User: The target is a DUF4304 domain-containing protein from Catellatospora.

Target sequence: MERLVRRAYLDMIKTILAPPLRERGFVRSHGTFRRIDEYGDATLLDIQGSMGSGINESMFYVNVGVSTSRWLRFREAQFGDARFRSHPTASDARWHGRLRPPPEHSDGMPWTDRWSIRTVETADLCGAALRQALEHVALTASASWLAYCRRIEQALLERNADEVVRLCEQRPRRPDTLKGIDQLDRITDAEHFYARWLLDGALP

Starting minibinder: SRYRRRFSDIFDNFDDYEIVFELIFYLLVLGLKDEAIELIKEFLEEAKKSGNNSDEKKEFIKKLKAILSFLED

Here is the predicted structure of the unmutated complex.
């Protein structure tokens, strides 16, 4: 049985999202668009299918993540899994969140981060809206977060407490359309262990 | 105060309290325990002045008090 809406969703990713992302240096594999620079620092975009999808509706999340190489090495060391460095996903990243859809391309719930394609005809419109949000919001925010990550790591490695405080004061804010999904407990555990790992690994 | 004026906007205007924990743990791993304690106390004092009563803020305050108790013990 053919799922026309599901096919239109997959075609939207292939024809509308993938070409401009490829021009920006992203490589797609296993459902993730990855841009890893010469330092190993990653910008990550997942188009994650939702369990709520059905024959007449393809629903999905758009996950965005950024990380330095050192964070990914920390995750690899923590879990014993080389895939954190070779094939990271947005949820593996130091900073990640979900891109909110505009109301006309949402699941219709208040404050939702779930995108919805309900007809073949609207799939291209949804793809165009998503491409614009990636280009104008998510990738701009990702660049700011990555620059912050790099600077804070260097300040920590130099043991420059005044610079650490200054950089934290200037920490980039999340745009309203890019919601964090982090829980407070996860933040406190991850940041504590990462900062300790970073300094222990770099110094005697 | 070193921290109060610089970060007071986070308690009043931001819904992203994660930066406070980042800074606390950065100070601790740098060996600056007294500075971390000062930071926590300044944030708890600023929280008393804030009108924000969200469940997130309440949970955040509980965690700060727990960390402070551990550090001063």
């Amino acid at each position: 049985m053919e799922r026309l809406v599901r096919r239109a969703y997959l075609d939207m990713i292939k024809t509308i999202l993938a070409p401009p992302l490829r021009e920006r240096g992203f490589v797609r594999s296993h459902g993730t668009f990855r841009r890893i620079d010469e330092y190993g620092d990653a910008t990550l975009l997942d188009i994650q299918g939702s369990m709520g999808s059905g024959i007449n509706e393809s629903m999905f999340y758009v996950n965005v993540g950024v990380s330095t190489s050192r964070w990914l090495r920390f995750r690899e060391a923590q879990f014993g899994d080389a895939r954190f460095r070779s094939h990271p996903t947005a949820s593996d990243a130091r900073w990640h969140g979900r891109l909110r859809p505009p109301p006309e391309h949402s699941d219709g719930m208040p404050w939702t981060d779930r995108w919805s394609i309900r007809t073949v005809e609207t799939a291209d419109l949804c793809g165009a809206a998503l491409r614009q949000a990636l280009e104008h919001v998510a990738l701009t925010a990702s660049a700011s977060w990555l620059a912050y990550c790099r600077r804070i790591e260097q300040a920590l490695l130099e043991r420059n407490a005044d610079e650490v405080v200054r950089l934290c004061e200037q920490r980039p804010r999340r745009p309203d359309t890019l919601k964090g999904i982090d829980q407070l407990d996860r933040i406190t555990d991850a940041e504590h262990f990462y900062a300790r790992w970073l300094l222990d690994g770099a110094l005697p | 105060s070193r921290y109060r004026r610089r970060f007071s906007d986070i308690f009043d205007n931001f819904d992203d309290y994660e930066i406070v924990f980042e800074l606390i743990f950065y100070l601790l791993v740098l060996g600056l325990k007294d500075e971390a304690i000062e930071l926590i106390k300044e944030f708890l004092e600023e929280a008393k002045k804030s009108g924000n009563n969200s469940d997130e803020k309440k949970e955040f305050i509980k965690k700060l008090k727990a960390i402070l108790s551990f550090l001063e013990d």

Advisor: All structures and outcomes here are computed predictions, not experimental measurements.

User: Describe or two the binding consequence of the binder substitutions Arg6Lys, Leu23Tyr and Tyr26Glu.

Advisor: Steep decline, as predicted against the starting design, which remains the parent. In that parent, Leu23 rests on the target's Val165 and Cys168, and Tyr26 fills a pocket lined by target Ile152, Leu156, Val164, Cys168 and Ala195. A charge probably suits this nonpolar pocket poorly, but the variant has no reliable pose to confirm that.

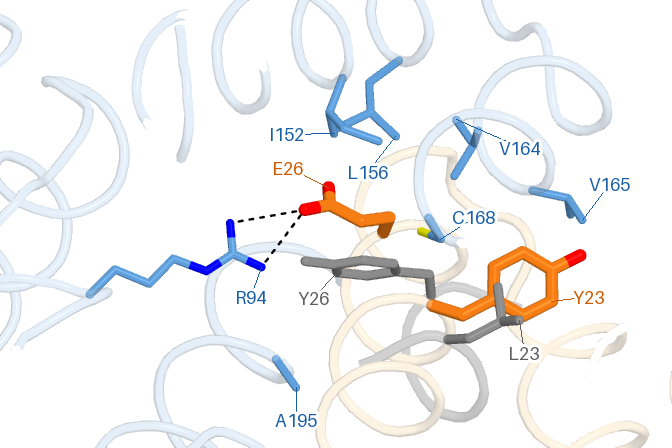
Tyr26Glu and Leu23Tyr by target Ile152, Leu156, Val165 and Cys168, with old side chains gray, new ones orange and target residues blue. Here and below, any dashes link polar atoms that lie close in one sampled model; the description keeps to bonds found in a majority of the models.

User: Any binding penalty from Ile19Gly with Glu22Asn?

Advisor: None; it's a predicted bonus, and this becomes the parent. Gly19 gives up packing on target Cys168, and Asn22 loses glutamate's salt bridges to target Arg94 and Arg171. However, Glu22 also sits against the target's Glu191, so a neutral amide may relieve repulsion. The binder's Tyr26 gains a hydrogen bond to that same glutamate.

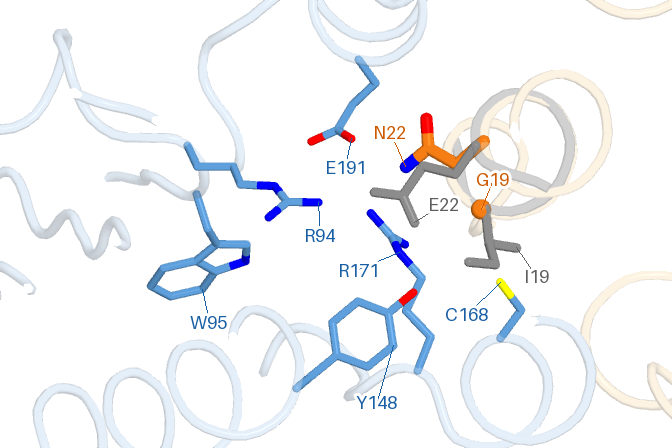
Glu22Asn and Ile19Gly by target Arg94, Cys168, Arg171 and Glu191.

User: Does Leu23Phe with Leu32Ala hurt binding?

Advisor: Yes, it badly hurts predicted binding. Phe23 reaches the target's Tyr148, Ile152 and Leu167, while binder Tyr26 loses contact with target Cys168, suggesting that the new ring crowds its neighbor. Binder position 32 only grazes target Ala161 either way.

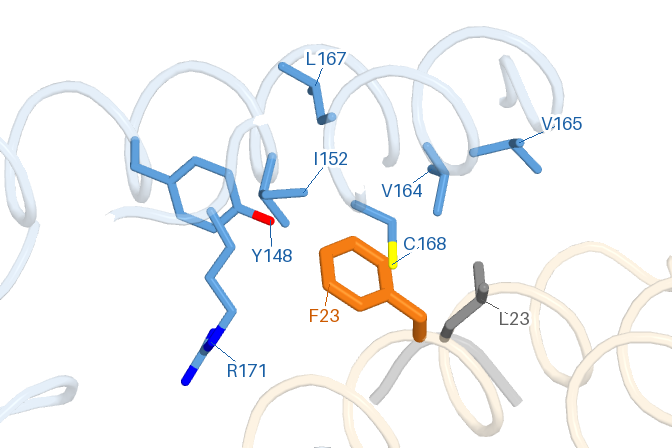
Leu23Phe by target Tyr148, Ile152, Leu167 and Cys168.

User: Is weaker binding than the parent's predicted with Asp15Glu, Phe21Val and Phe25Tyr?

Advisor: No; better binding is predicted, and all three carry forward. Tyr25 keeps the ring's packing on target Thr188 and His192 and adds a hydrogen bond to target Asp189. Val21 keeps target Thr188 but leaves Leu184, and Glu15 loses a salt bridge to target Arg173. The new hydrogen bond may outweigh the losses, though this step doesn't isolate it.

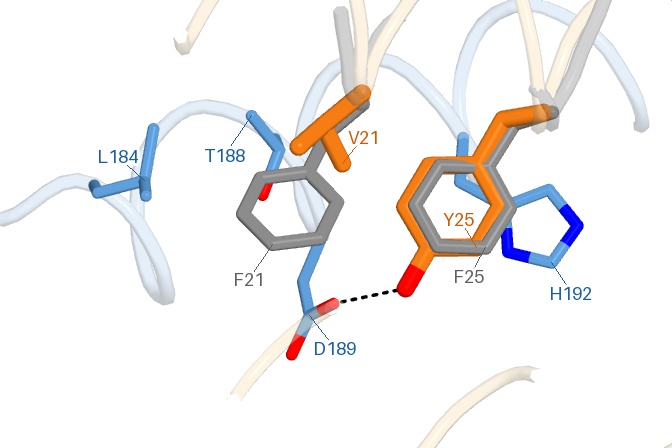
Phe25Tyr and Phe21Val by target Leu184, Thr188, Asp189 and His192.

User: Briefly, what is the binding consequence of Val21Pro with Tyr26Ile?

Advisor: A large predicted decline, with no dependable pose. Proline may distort the binder's second helix where Val21 meets target Thr188, and isoleucine probably cannot fill the pocket as Tyr26 does. Either could be responsible.

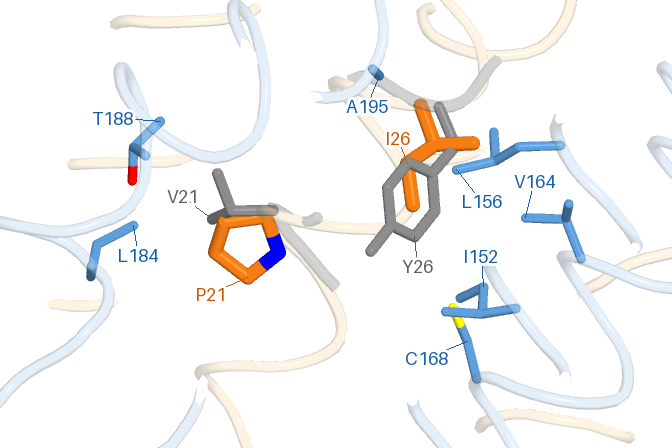
Tyr26Ile and Val21Pro by target Ile152, Leu156, Val164 and Thr188.

User: Any penalty from Arg2Lys with Asp9Lys?

Advisor: None predicted, and no bonus either, so the parent stays. Lys2 preserves the positive charge and the salt bridge to target Asp162, while binder position 9 makes no lasting contact with either charge.

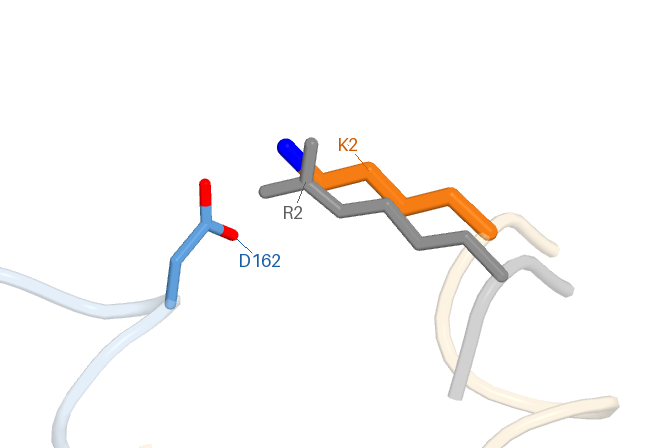
Arg2Lys by target Asp162.

User: Do Asn13Glu, Phe14Pro and Glu59His hurt binding?

Advisor: No, predicted binding is essentially unchanged, and they aren't kept. Glu13 settles against target Arg173, Pro14 stays off the interface, and His59 gains packing on target Leu184 and a hydrogen bond to target Asp185. These gains may be offset elsewhere, as the binder's Asp16 loses its salt bridge to target Arg171 and its Tyr25 loses the hydrogen bond.

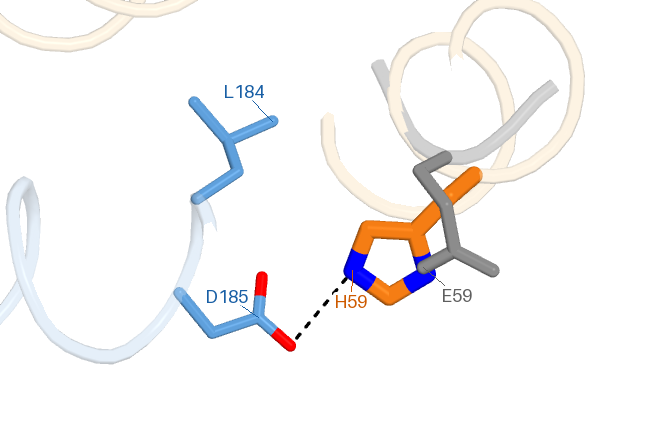
Glu59His by target Leu184 and Asp185.

User: Would one expect Gly19Asn, Tyr26Phe and Ile61Val to weaken binding?

Advisor: No, comparable binding is expected, and the parent stands. Phe26 loses the hydrogen bond to target Glu191 but keeps the nonpolar pocket contacts, suggesting that the ring matters more than the hydroxyl. Compensation is possible, since the pose shifts and Asn19 hydrogen-bonds to the backbone of target Cys168. Val61 lies outside the interface.

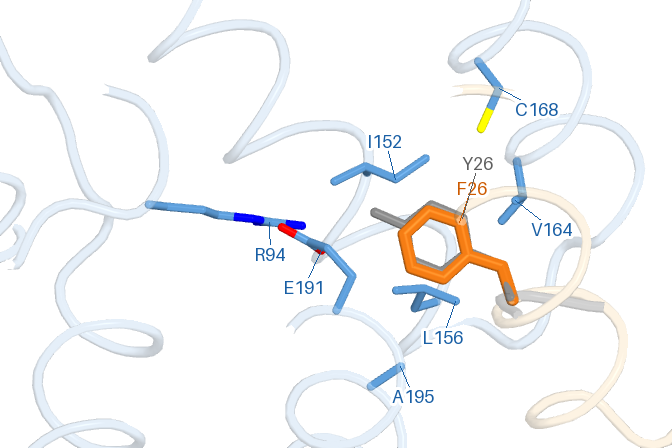
Tyr26Phe by target Ile152, Leu156, Val164 and Glu191.

User: Describe the predicted binding consequence of Glu18Asp with Leu30Val.

Advisor: Decline. Both side chains get shorter. Asp18 keeps the salt bridge to target Arg171 but no longer packs against it, and Val30 only brushes the target's Leu156, Arg159 and Ala161, where leucine sits snugly. Lost reach at either position could explain it.

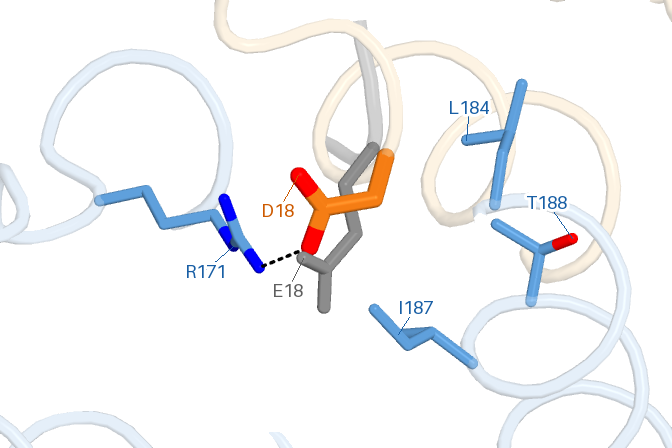
Glu18Asp by target Arg171 and Ile187.

User: Any binding penalty from Phe7Tyr, Tyr17Asp and Glu18Leu?

Advisor: Yes, a predicted penalty. Leu18 still touches target Arg171 but cannot pair with its charge. Tyr7 loses phenylalanine's hold on target Cys168 and Glu169, and Asp17 loses a faint contact with target Leu184. The missing salt bridge is one plausible cause.

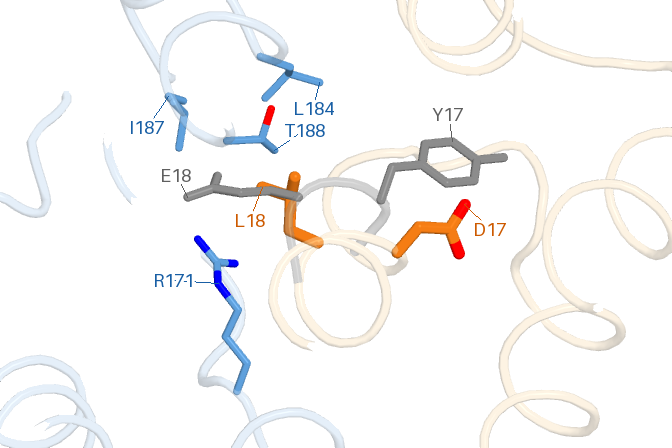
Glu18Leu and Tyr17Asp by target Arg171, Leu184 and Ile187.

User: Does Arg2Lys with Arg6Phe hurt binding?

Advisor: No, modelled binding is about the same, and the parent is retained. Lys2 again pairs with target Asp162, and Phe6 lies on target Val165 and Glu169 as arginine does. That contact apparently needs no positive charge.

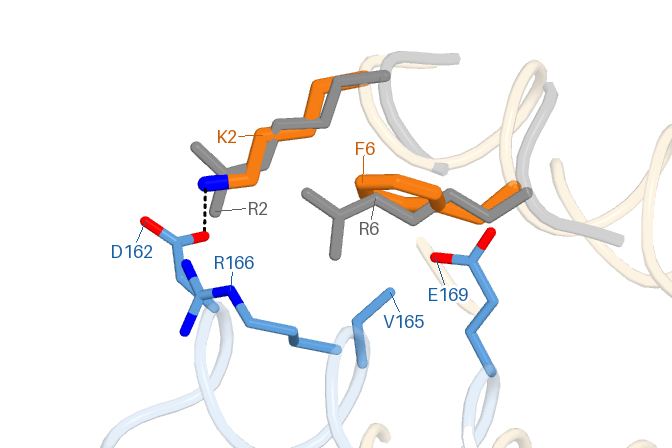
Arg6Phe and Arg2Lys by target Asp162, Val165 and Glu169.

User: Is weaker binding expected from Phe7Tyr with Asp16Gly?

Advisor: No, comparable binding is predicted, so neither carries forward. Tyr7 again disengages, and Gly16 drops the salt bridge to target Arg171, but the binder's Glu15 picks that arginine up. This hints that the earlier penalty involving Phe7Tyr owes more to Glu18Leu or Tyr17Asp.

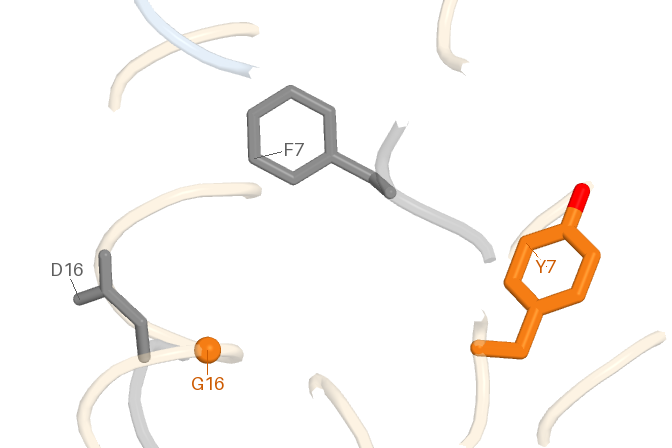
Phe7Tyr and Asp16Gly, with the old binder overlaid on the new pose.

User: Sum up the binding consequence of Glu18Asn with Leu27Arg.

Advisor: A predicted decline. Neutral Asn18 trades the target's Arg171 and Ile187 for its Leu184 and Thr188, forfeiting the salt bridge. Arg27, like leucine, only skims target Val165, so the contacts point more toward binder position 18.

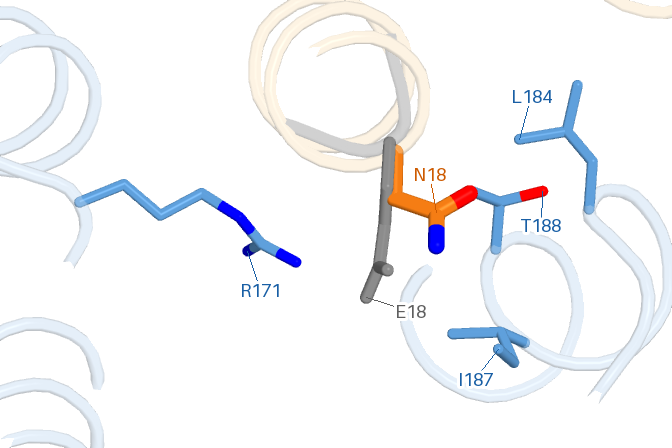
Glu18Asn by target Arg171, Leu184, Ile187 and Thr188.

User: Any penalty from Glu15Asp with Glu59Arg?

Advisor: Neither penalty nor bonus is predicted, and the parent stays. Asp15 recovers its salt bridge to target Arg173, while Arg59, like glutamate, hardly reaches target Leu184. That charge pair between loops seems to contribute little.

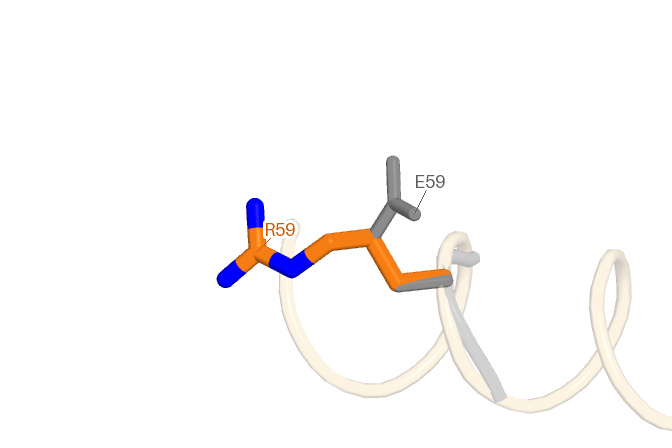
Glu59Arg, with no target residue near enough to draw.

User: Do Asn22Arg, Tyr25His and Val29Trp hurt binding?

Advisor: Yes, predicted binding suffers greatly, and no credible pose emerges. The parent's Val29 fits against target Ala195, Arg196 and Leu199, where tryptophan may be too bulky. The other substitutions could disturb Asn22 against target Glu191 and Tyr25 against target His192, so the cause is unresolved.

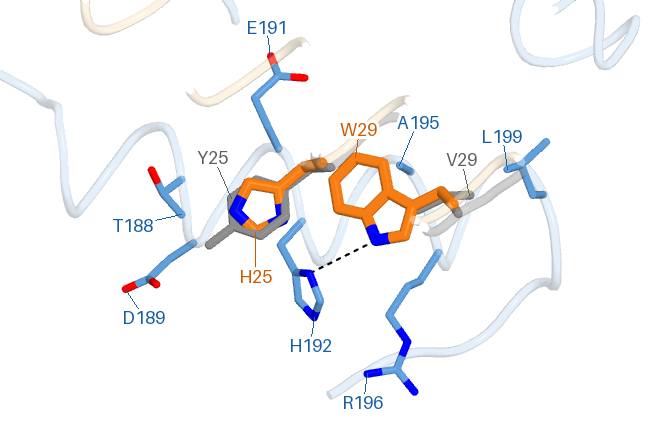
Val29Trp and Tyr25His by target Asp189, His192, Ala195 and Leu199.

User: Would one expect a variant with Phe7Tyr, Leu23Gly and Tyr26Asn to bind less well than the parent?

Advisor: Yes, far weaker binding is predicted. Gly23 has no side chain to cover target Val165 and Cys168, and Asn26 retains only Leu156 and Val164 of the target's pocket. Tyr7 does touch the target here, but apparently cannot replace so much nonpolar packing.

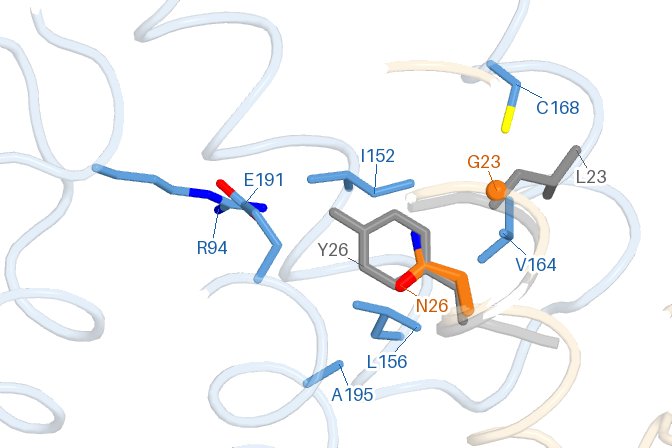
Tyr26Asn and Leu23Gly by target Ile152, Leu156, Val164 and Cys168.

User: In brief, what do Leu23Asp, Tyr26Phe and Leu30Phe do to binding?

Advisor: They bring a sharp predicted decline, leaving the pose uncertain. Since Phe26 is tolerated in an earlier step, suspicion falls on the others. Asp23 would put a charge against target Val165 and Cys168, and Phe30 may overfill leucine's place by target Leu156 and Ala161.

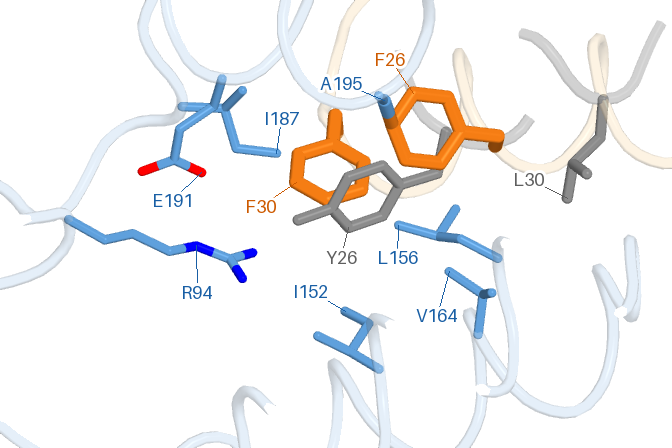
Tyr26Phe and Leu30Phe by target Ile152, Leu156, Val164 and Ala195.

User: Any binding penalty from Tyr3Ile, Glu18Tyr and Gly19Leu?

Advisor: Yes, a penalty is predicted. Tyr18 gains a hydrogen bond to target Glu191, and Leu19 packs against target Cys168 and Arg171. However, binder positions 16 and 18 lose their salt bridges to that arginine, and Ile3 loses tyrosine's contact with target Val165. The losses seem to outweigh the added packing.

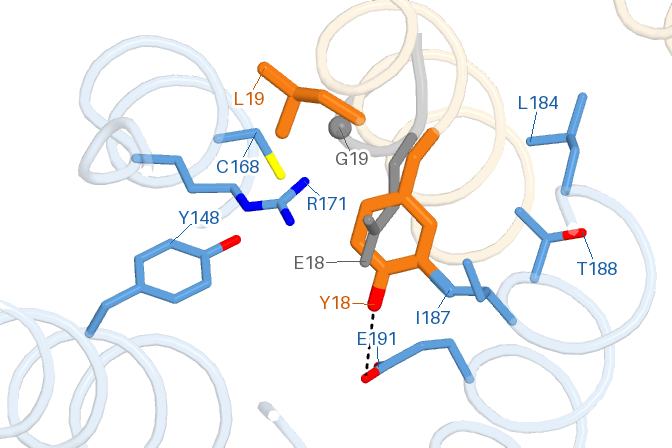
Glu18Tyr and Gly19Leu by target Cys168, Arg171, Ile187 and Glu191.

User: Which design comes out best overall?

Advisor: The one carrying Asp15Glu, Ile19Gly, Phe21Val, Glu22Asn and Phe25Tyr. It is predicted to bind far better than the start, with a confidently modelled interface.

Final sequence: SRYRRRFSDIFDNFEDYEGVVNLIYYLLVLGLKDEAIELIKEFLEEAKKSGNNSDEKKEFIKKLKAILSFLED

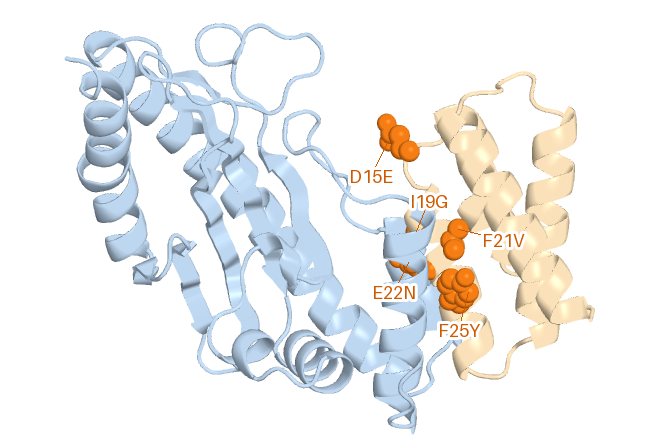
The final complex, with the target pale blue, the binder pale orange and side chains that differ from the start as orange spheres.

User: What does this target want from a binder?

Advisor: The predictions favor a helix that lays well-fitted hydrophobic side chains on the target's nonpolar surface. That means an aromatic ring at binder position 26 in the pocket around target Ile152, Leu156 and Val164, flanked by the binder's Leu23, Val29 and Leu30.

Around that core, they favor Glu18 paired with target Arg171, as every step replacing it fares worse. They also favor neutral Asn22 beside target Glu191, together with Gly19, and Tyr25 reaching target Asp189, together with Val21. Binder positions 2, 6, 9, 15 and 59 appear more forgiving.

Because the substitutions come in groups, each position's role is an inference. With that caution, the predictions argue against charged or small residues at binder positions 23 and 26, extra bulk at 23, 29 or 30, a shorter side chain at 30, and proline within the binding helix.